# Tracing a minibinder's interface with a NifU domain protein

The target was a nitrogen-fixing NifU domain protein, or possibly one domain of it: MIDDLYSAKILTLVANMPRAGRLPAPDASSEKVAKLCGSKITVDVVVEDGKVVDFAQDVSACALGQAAAAILGRNVIGADLSDIELARDSLTAMLKTNGSPPAGRFAELAVLEPVKDYPARHASTLLAFEATVEAVRKATGAAETRTSTAGAA

The starting design was a 65-residue minibinder: MSEAERKLRELARRTPGGEVFDAPDPETGRLALVFSEPNPDTGTVLAFFLDERLNILRIAEYPLN

The two are predicted to dock like this:
Amino acid sequence: MIDDLYSAKILTLVANMPRAGRLPAPDASSEKVAKLCGSKITVDVVVEDGKVVDFAQDVSACALGQAAAAILGRNVIGADLSDIELARDSLTAMLKTNGSPPAGRFAELAVLEPVKDYPARHASTLLAFEATVEAVRKATGAAETRTSTAGAA
Amino acid sequence: MSEAERKLRELARRTPGGEVFDAPDPETGRLALVFSEPNPDTGTVLAFFLDERLNILRIAEYPLN
Repeated sequence: MIDDLYSAKILTLVANMPRAGRLPAPDASSEKVAKLCGSKITVDVVVEDGKVVDFAQDVSACALGQAAAAILGRNVIGADLSDIELARDSLTAMLKTNGSPPAGRFAELAVLEPVKDYPARHASTLLAFEATVEAVRKATGAAETRTSTAGAA
Repeated sequence: MSEAERKLRELARRTPGGEVFDAPDPETGRLALVFSEPNPDTGTVLAFFLDERLNILRIAEYPLN
């Protein structure tokens, strides 16, 4: 039912998009596009000691994709790469293979469980997490390279 | 403009094909805030009739044109 898809919380979440915009000096950025619905999300991250310490997102998506981005933005500070990858994988399983909702810091994603019945929305719903996994991978890879190659000035 | 309307216009700005407008609630006749977006599942437009706290009063679906 379409009413199940748009719970009362969905519009409240998206009306207050956390961390909207861009960072002035991120460690890394990633842009992901879901061409079917025209969604595009750009994520900027700053990572220290393997954890996200600053985050911004420039979001263009349907309301359900925006809800996923909002939940991400509310909960991403303090997450490491494995936290974000687990959330992406759990969200994917919940939507595509009837998996259990994500647990832990991103447990609010459970409100999106009805999206499992709307495959045209899956790519948009995953987009923010896909972009963030890639951005954090880049940031941790760049930091490792810098420390491994004997201290840059 | 009200805080609710401002938040909805920001939501619509982030939504491809998204719009915000006032329209009468089809059941009560009272003016409501409406957010609309394309529905890719059916090729239609979804319209969300909202109160001032952004609670969904009604969802309607219209042909895309």

The binder's first helix and the loop after it lay against target Val14 to Met17, Val59 to Ala61, and Gln66. Its sheet covered Ile2, Asp3, Tyr6 and Leu11 in the target's N-terminal region, while binder residues 37 to 41 reached toward target Ala63, Tyr118, Ala120 and Arg121. Both chains had a leucine at position 11.

All structures and outcomes here were computed, and none was measured in a laboratory. Each candidate was built from, and compared with, the best design so far, called the reference. Substitutions always refer to the binder.

## K7R, L11Q and I56V

In the binder's helix, Lys7 touched target Ala15 and hydrogen-bonded to Asn16, while Leu11 rested against target Val14. Loop residue Ile56 met target Tyr6 and Leu11. The candidate ranked far worse and could not be placed reliably on the target. Polar glutamine may have suited Val14 poorly, but no substitution was isolated.

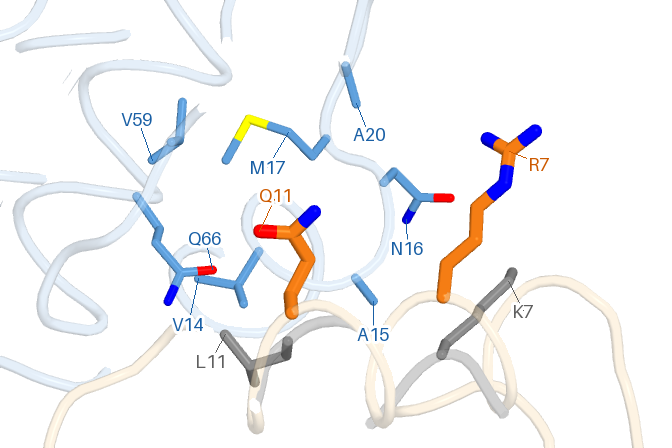
L11Q and K7R near target Val14, Ala15, Asn16 and Gln66, with old side chains gray, new ones orange and target residues blue. These views use one predicted model apiece and draw its polar contacts as dashes; only those that persist from model to model count as bonds in the text.

## L11E, F48Y and I59T

Binder Leu11 contacted target Val14; in the sheet, Phe48 lay against target Tyr6, and Ile59 against Asp3 and Tyr6. Computed binding fell sharply, leaving no dependable pose. Each substitution brought oxygen into a largely nonpolar contact, where shedding water may have been costly.

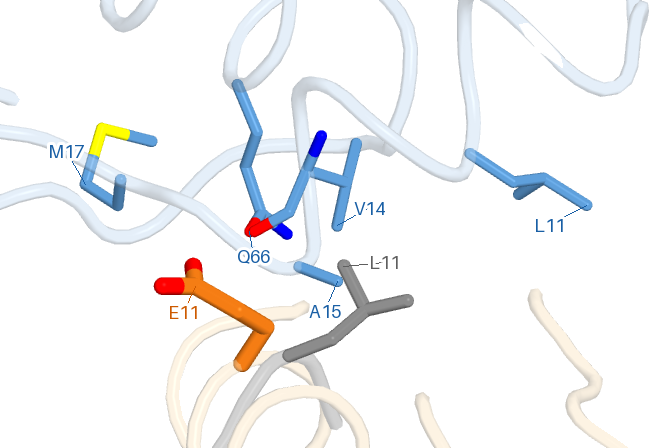
L11E beside target Leu11, Val14, Ala15 and Gln66.

## L50M and I56V

Binder Leu50, on the third strand, shared target Leu11 with Ile56, which also reached Tyr6. This pair underperformed in silico. Met50 only grazed target Leu11, and Val56 kept that contact but lost Tyr6. A flexible methionine and a shorter valine probably covered the hydrophobic patch less snugly.

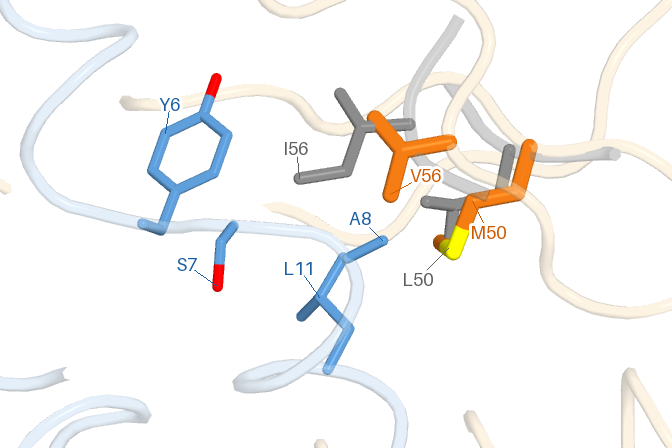
I56V and L50M with target Tyr6, Ser7, Ala8 and Leu11.

## R14K, F48K and L50K

From the binder's helix, Arg14 lay along target Met17 and Val59 and hydrogen-bonded to Gln66 and the backbones of Val14 and Ala61. Binder Phe48 and Leu50 covered target Tyr6 and Leu11. The lysines were computed to be strongly unfavorable, and the binder's position became uncertain. Lysine lacks arginine's broad hydrogen-bonding head, and charges on the sheet's hydrophobic face may have compounded that loss.

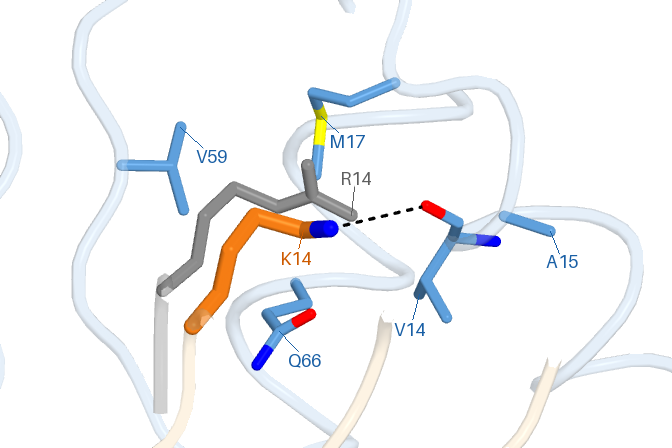
R14K among target Val14, Met17, Val59 and Gln66.

## R9A, E19R and L46I

Binder Arg9, in the helix, and Glu19, on the first strand, had no persistent target contact. Leu46, on the third strand, touched target Ile2 and Tyr6. The candidate ranked better and became the reference.

Ile46 kept both partners, and the other two positions still made no lasting contact. Binder Ile56 lost target Tyr6, and the backbone bond from binder Leu11 to target Gln66 disappeared, so contacts did not explain the gain. Isoleucine's preference for strands might have helped.

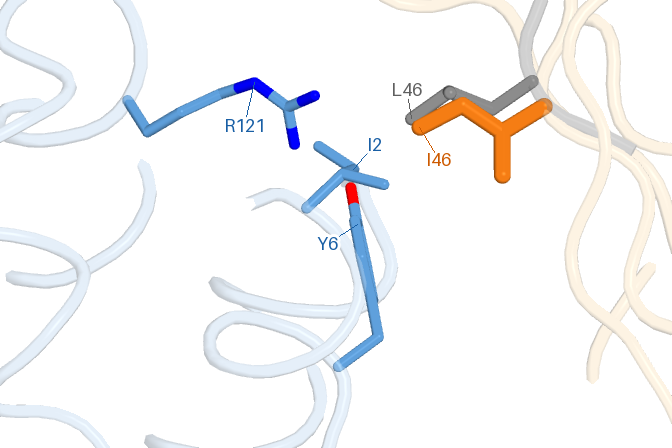
L46I next to target Ile2, Tyr6 and Arg121.

## T15R, L50F and I56K

In the loop after the binder's helix, Thr15 hydrogen-bonded to target Gln66, while binder Leu50 and Ile56 touched target Leu11. The result was expected to be a much weaker binder.

The pose shifted: Arg15 met target Cys62, Lys56 turned to Asp3, and Phe50 stayed on Leu11. Hydrogen bonds from binder Lys7, Arg14 and Glu37 to target Asn16, Gln66 and Ala63, respectively, were lost. The larger side chains may have displaced the binder.

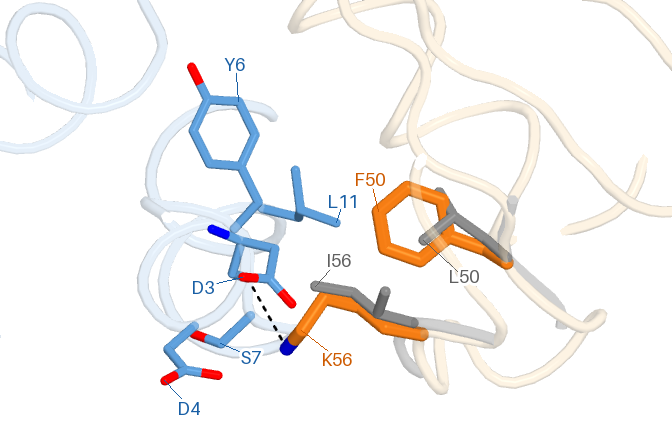
I56K and L50F near target Asp3, Tyr6 and Leu11, with the old binder laid onto the new pose.

## R14W, D41Y and I56T

Binder Arg14 held its hydrogen-bond network around target Gln66, and Ile56 touched target Leu11. Loop residue Asp41 contacted target Tyr118 and formed a salt bridge with Arg121. The candidate ranked far below the reference, with no trustworthy placement. Aromatic rings could replace neither charge, so both ends of the site may have suffered.

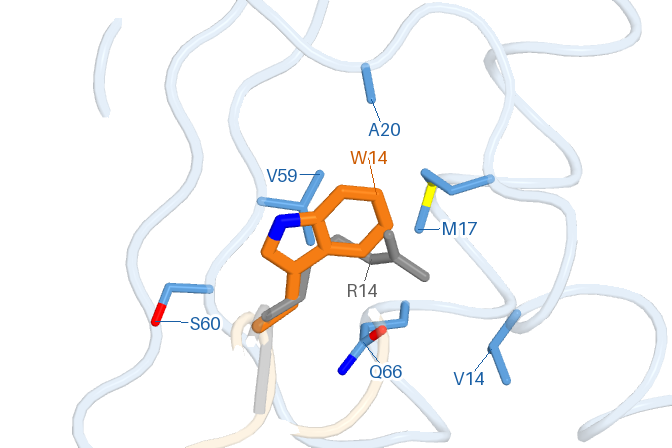
R14W with target Val14, Met17, Val59 and Gln66.

## P16L, N39W and I59E

Binder Pro16 sat in a loop against target Ala61, and Asn39, on the second strand, hydrogen-bonded to target Arg121. Ile59 brushed target Ile2, Asp3 and Tyr6. Computed binding went down steeply.

Trp39 spread across target Ile2, Leu5, Tyr6, Tyr118 and Arg121, but binder Pro40 lost Arg121 and Asp41 lost Tyr118. Leu16 moved to target Gly38, and Glu59 sat against Asp3, where like charges may have repelled. Broader contact did not ensure a better fit.

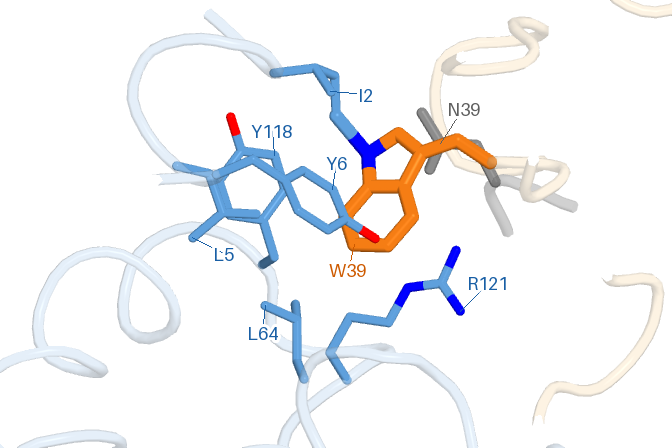
N39W amid target Ile2, Leu5, Tyr6, Tyr118 and Arg121.

## L50I

Binder Leu50 faced target Leu11 from the sheet. Its isomer ranked about the same, and the reference was kept. Ile50 preserved that contact, although binder Glu37 lost some contact with target Ala63. Either branched hydrophobic shape apparently served here.

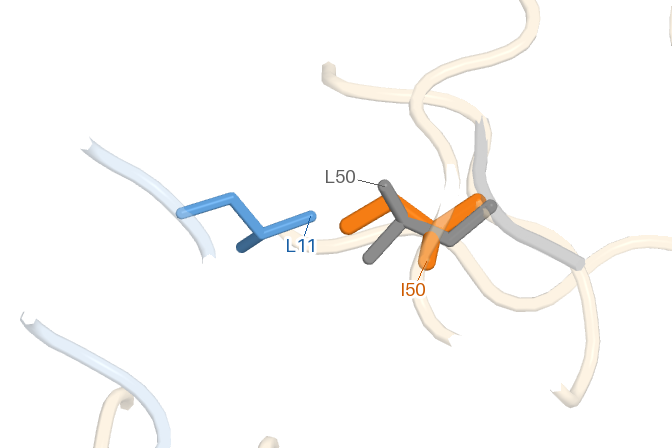
L50I opposite target Leu11.

## L54A

Binder Leu54, in a loop, made only glancing contact with target Leu11 and Ala15. Alanine underperformed by a wide margin in silico. It still grazed target Leu11, but binder Leu50 lost that residue and Lys7 lost its hydrogen bond to target Asn16. Despite small gains elsewhere, this suggested that Leu54 had supported its neighbors.

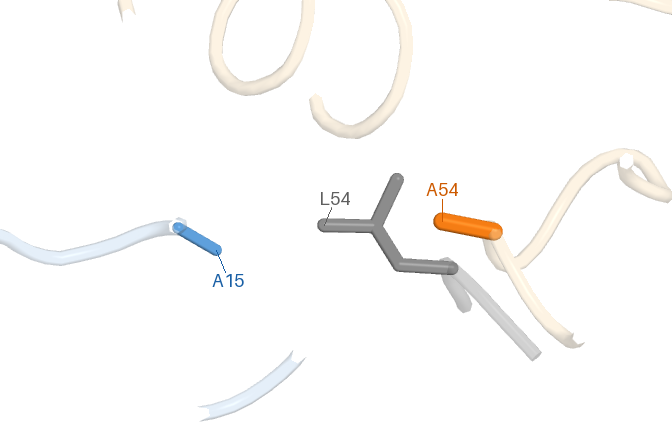
L54A near target Ala15.

## P16H

Binder Pro16 rested on target Ala61 just beyond the helix. Histidine was computed to be unfavorable. It only skimmed target Cys37 and Ala61; proline's compact, rigid ring probably fitted this loop surface more closely.

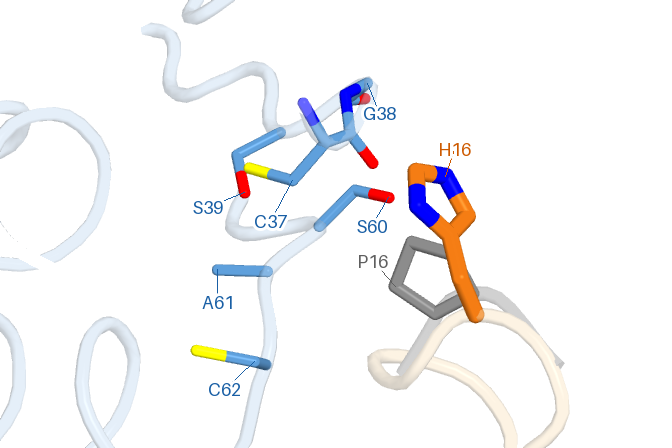
P16H beside target Cys37, Gly38, Ser60 and Ala61.

## L11I and F48S

Binder Leu11 touched target Val14, and Phe48 covered target Tyr6. Together the substitutions ranked much worse. Ile11 kept Val14 and added Ala15 and a backbone bond to Gln66, but Ser48 scarcely reached Tyr6, and binder Lys7 lost its bond to target Asn16. Uncovering the tyrosine was a plausible cost, as was isoleucine's poorer fit in helices.

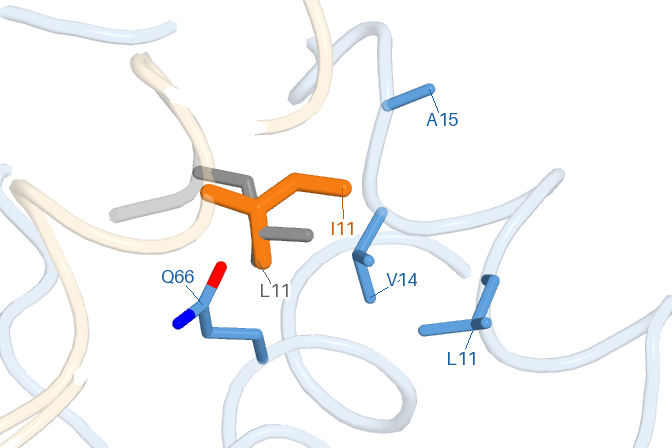
L11I with target Leu11, Val14, Ala15 and Gln66.

## D41E and L64A

Binder Asp41 touched target Tyr118 and paired with Arg121, whereas Leu64, near the C-terminus, had no regular target partner. Computed binding went up, and both substitutions were carried forward.

Glu41 kept Tyr118 and the salt bridge while settling against target Ala120 and Arg121; Ala64 made no lasting contact. Glutamate's extra methylene plausibly improved reach without sacrificing charge, although its effect was not separated from that of L64A.

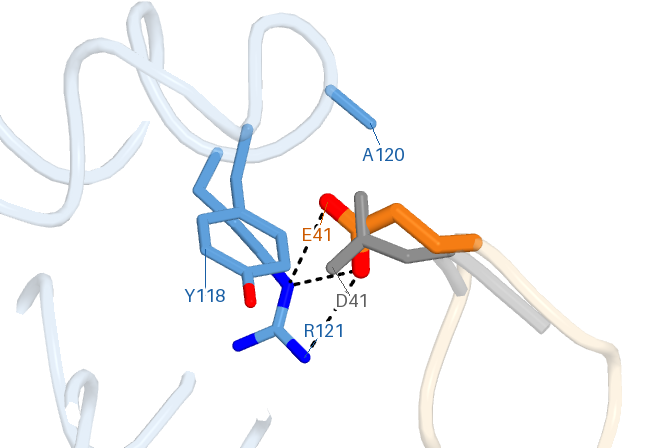
D41E against target Tyr118, Ala120 and Arg121.

## I59V

On the binder's fourth strand, Ile59 lightly touched target Ile2, Asp3 and Tyr6. Removing a single carbon was expected to give a far weaker binder. Val59 contacted only Asp3, and binder Glu41 lost some contact with target Arg121. Isoleucine's reach toward Tyr6 may have mattered, though the contacts hardly explained so large a drop.

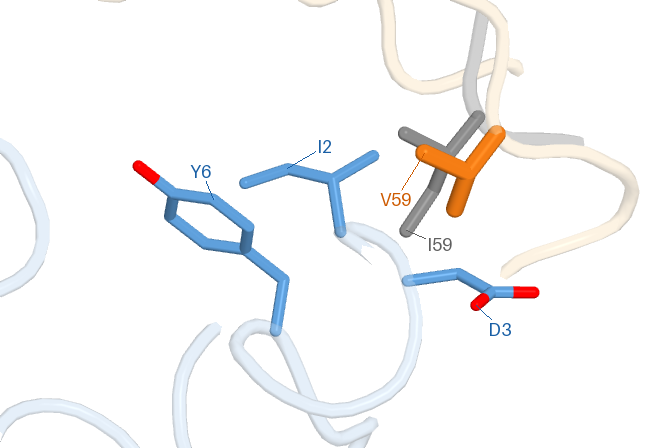
I59V near target Ile2, Asp3 and Tyr6.

## F48I

Binder Phe48 now lay against both target Tyr6 and Leu11. Isoleucine outperformed it in silico, making this candidate the new reference.

Ile48 retained only Tyr6, but binder Glu37 also closed against that ring, Glu41 hydrogen-bonded to the backbone of target Ala120, and binder Leu11 regained its backbone bond to target Gln66. Binder Asn39 lost its bond to target Arg121. A smaller, still hydrophobic side chain may have let the surfaces settle together.

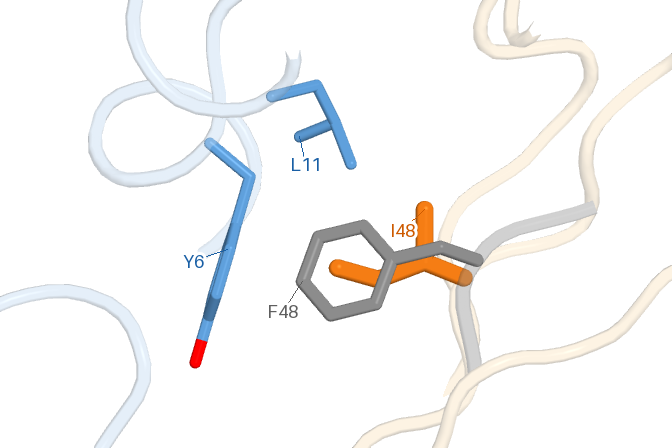
F48I facing target Tyr6 and Leu11.

## E37K and I59M

From the second strand, binder Glu37 hydrogen-bonded to target Tyr6 and the backbone of Ala63, and formed a salt bridge with Arg121. Ile59 touched target Asp3 and Tyr6. The pair was computed to be highly unfavorable, and no convincing pose emerged. Reversing the charge beside Arg121 was a likely cause, though methionine may have contributed.

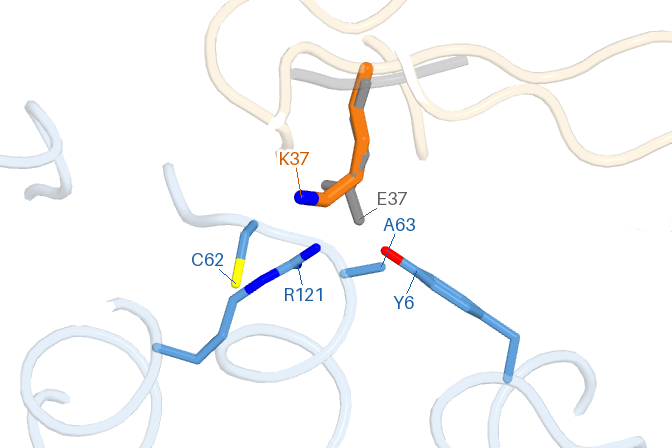
E37K near target Tyr6, Ala63 and Arg121, with the variant laid onto the earlier design's pose.

## P40A, L54M and I56Y

All three positions lay in binder loops: Pro40 contacted target Ala120 and Arg121, Leu54 grazed Ala15, and Ile56 met Ser7 and Leu11. This candidate ranked far worse. Met54 pressed more closely on Ala15, but Ala40 lost its contacts, Tyr56 only brushed Asp3, Tyr6 and Leu11, and binder Leu50 left target Leu11. Looser packing at two patches probably outweighed the gain.

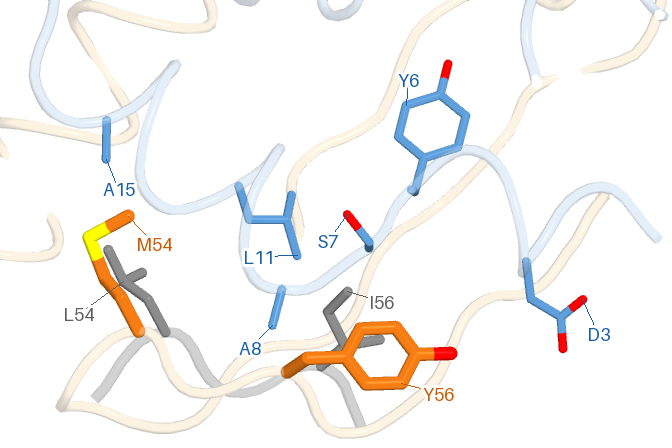
I56Y and L54M along target Asp3, Tyr6, Leu11 and Ala15.

## E41F and I48K

Binder Glu41 engaged target Tyr118, Ala120 and Arg121, while Ile48 lay on target Tyr6. Computed binding dropped greatly, and the complex had no reliable arrangement. Losing a salt bridge and placing a charge in the hydrophobic patch could each have been responsible.

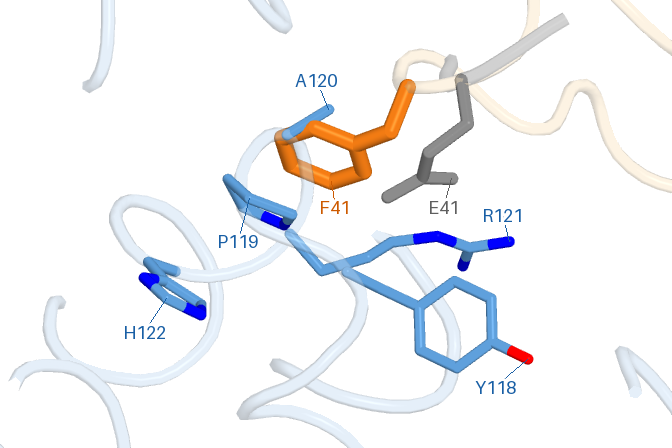
E41F near target Tyr118, Ala120 and Arg121, with the variant laid onto the earlier design's pose.

## L11N

Binder Leu11 touched target Val14 and bonded to Gln66 through its backbone. Asparagine underperformed badly in silico. It kept both contacts and added a side-chain hydrogen bond to Gln66, but binder Arg14 lost its own backbone bond to that residue. The new bond probably could not repay the loss of leucine's hydrophobic bulk.

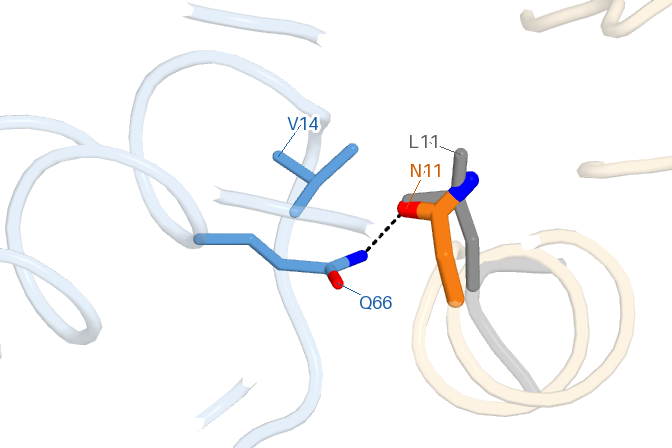
L11N beside target Val14 and Gln66.

## The final design

The best design overall was the F48I candidate, which carried R9A, E19R, D41E, L46I, F48I and L64A. It ranked far better than the starting design, and its interface was predicted with confidence.

Its sequence was: MSEAERKLAELARRTPGGRVFDAPDPETGRLALVFSEPNPETGTVIAIFLDERLNILRIAEYPAN

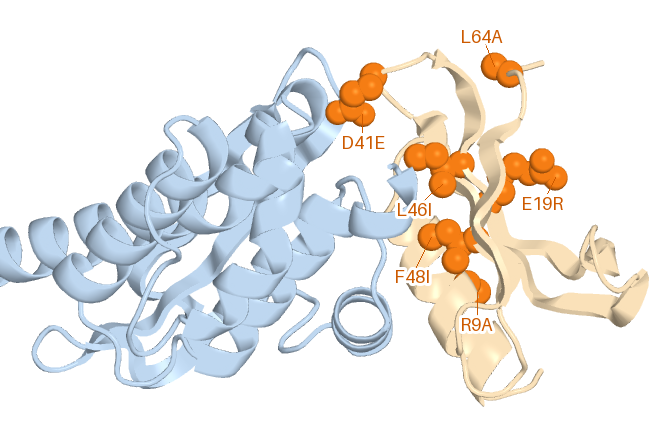
The final complex, with the target pale blue, the binder pale orange and side chains that differ from the start as orange spheres.

## What this target wants from a binder

Over target Ile2, Tyr6 and Leu11, the predictions favored branched hydrophobic side chains: isoleucine at binder positions 46, 48, 56 and 59, leucine or isoleucine at 50, and leucine at 54. Size mattered in both directions, since shrinking Phe48 to isoleucine helped while trimming Leu54 or Ile59 was costly.

Around target Val14, Ala61 and Gln66, they favored keeping binder Leu11 and Pro16, with Arg14 and Thr15 supplying hydrogen bonds. Near target Arg121, they favored glutamates at binder positions 37 and 41, with Pro40 between them. The evidence for positions 14, 15, 37, 40, 41, 46 and 56 came only from combined substitutions and was less certain.

The predictions argued against polar residues at binder position 11, charges on the hydrophobic face, and removing the acids near target Arg121. They also discouraged adding bulk or hydrogen bonds at the expense of neighboring contacts.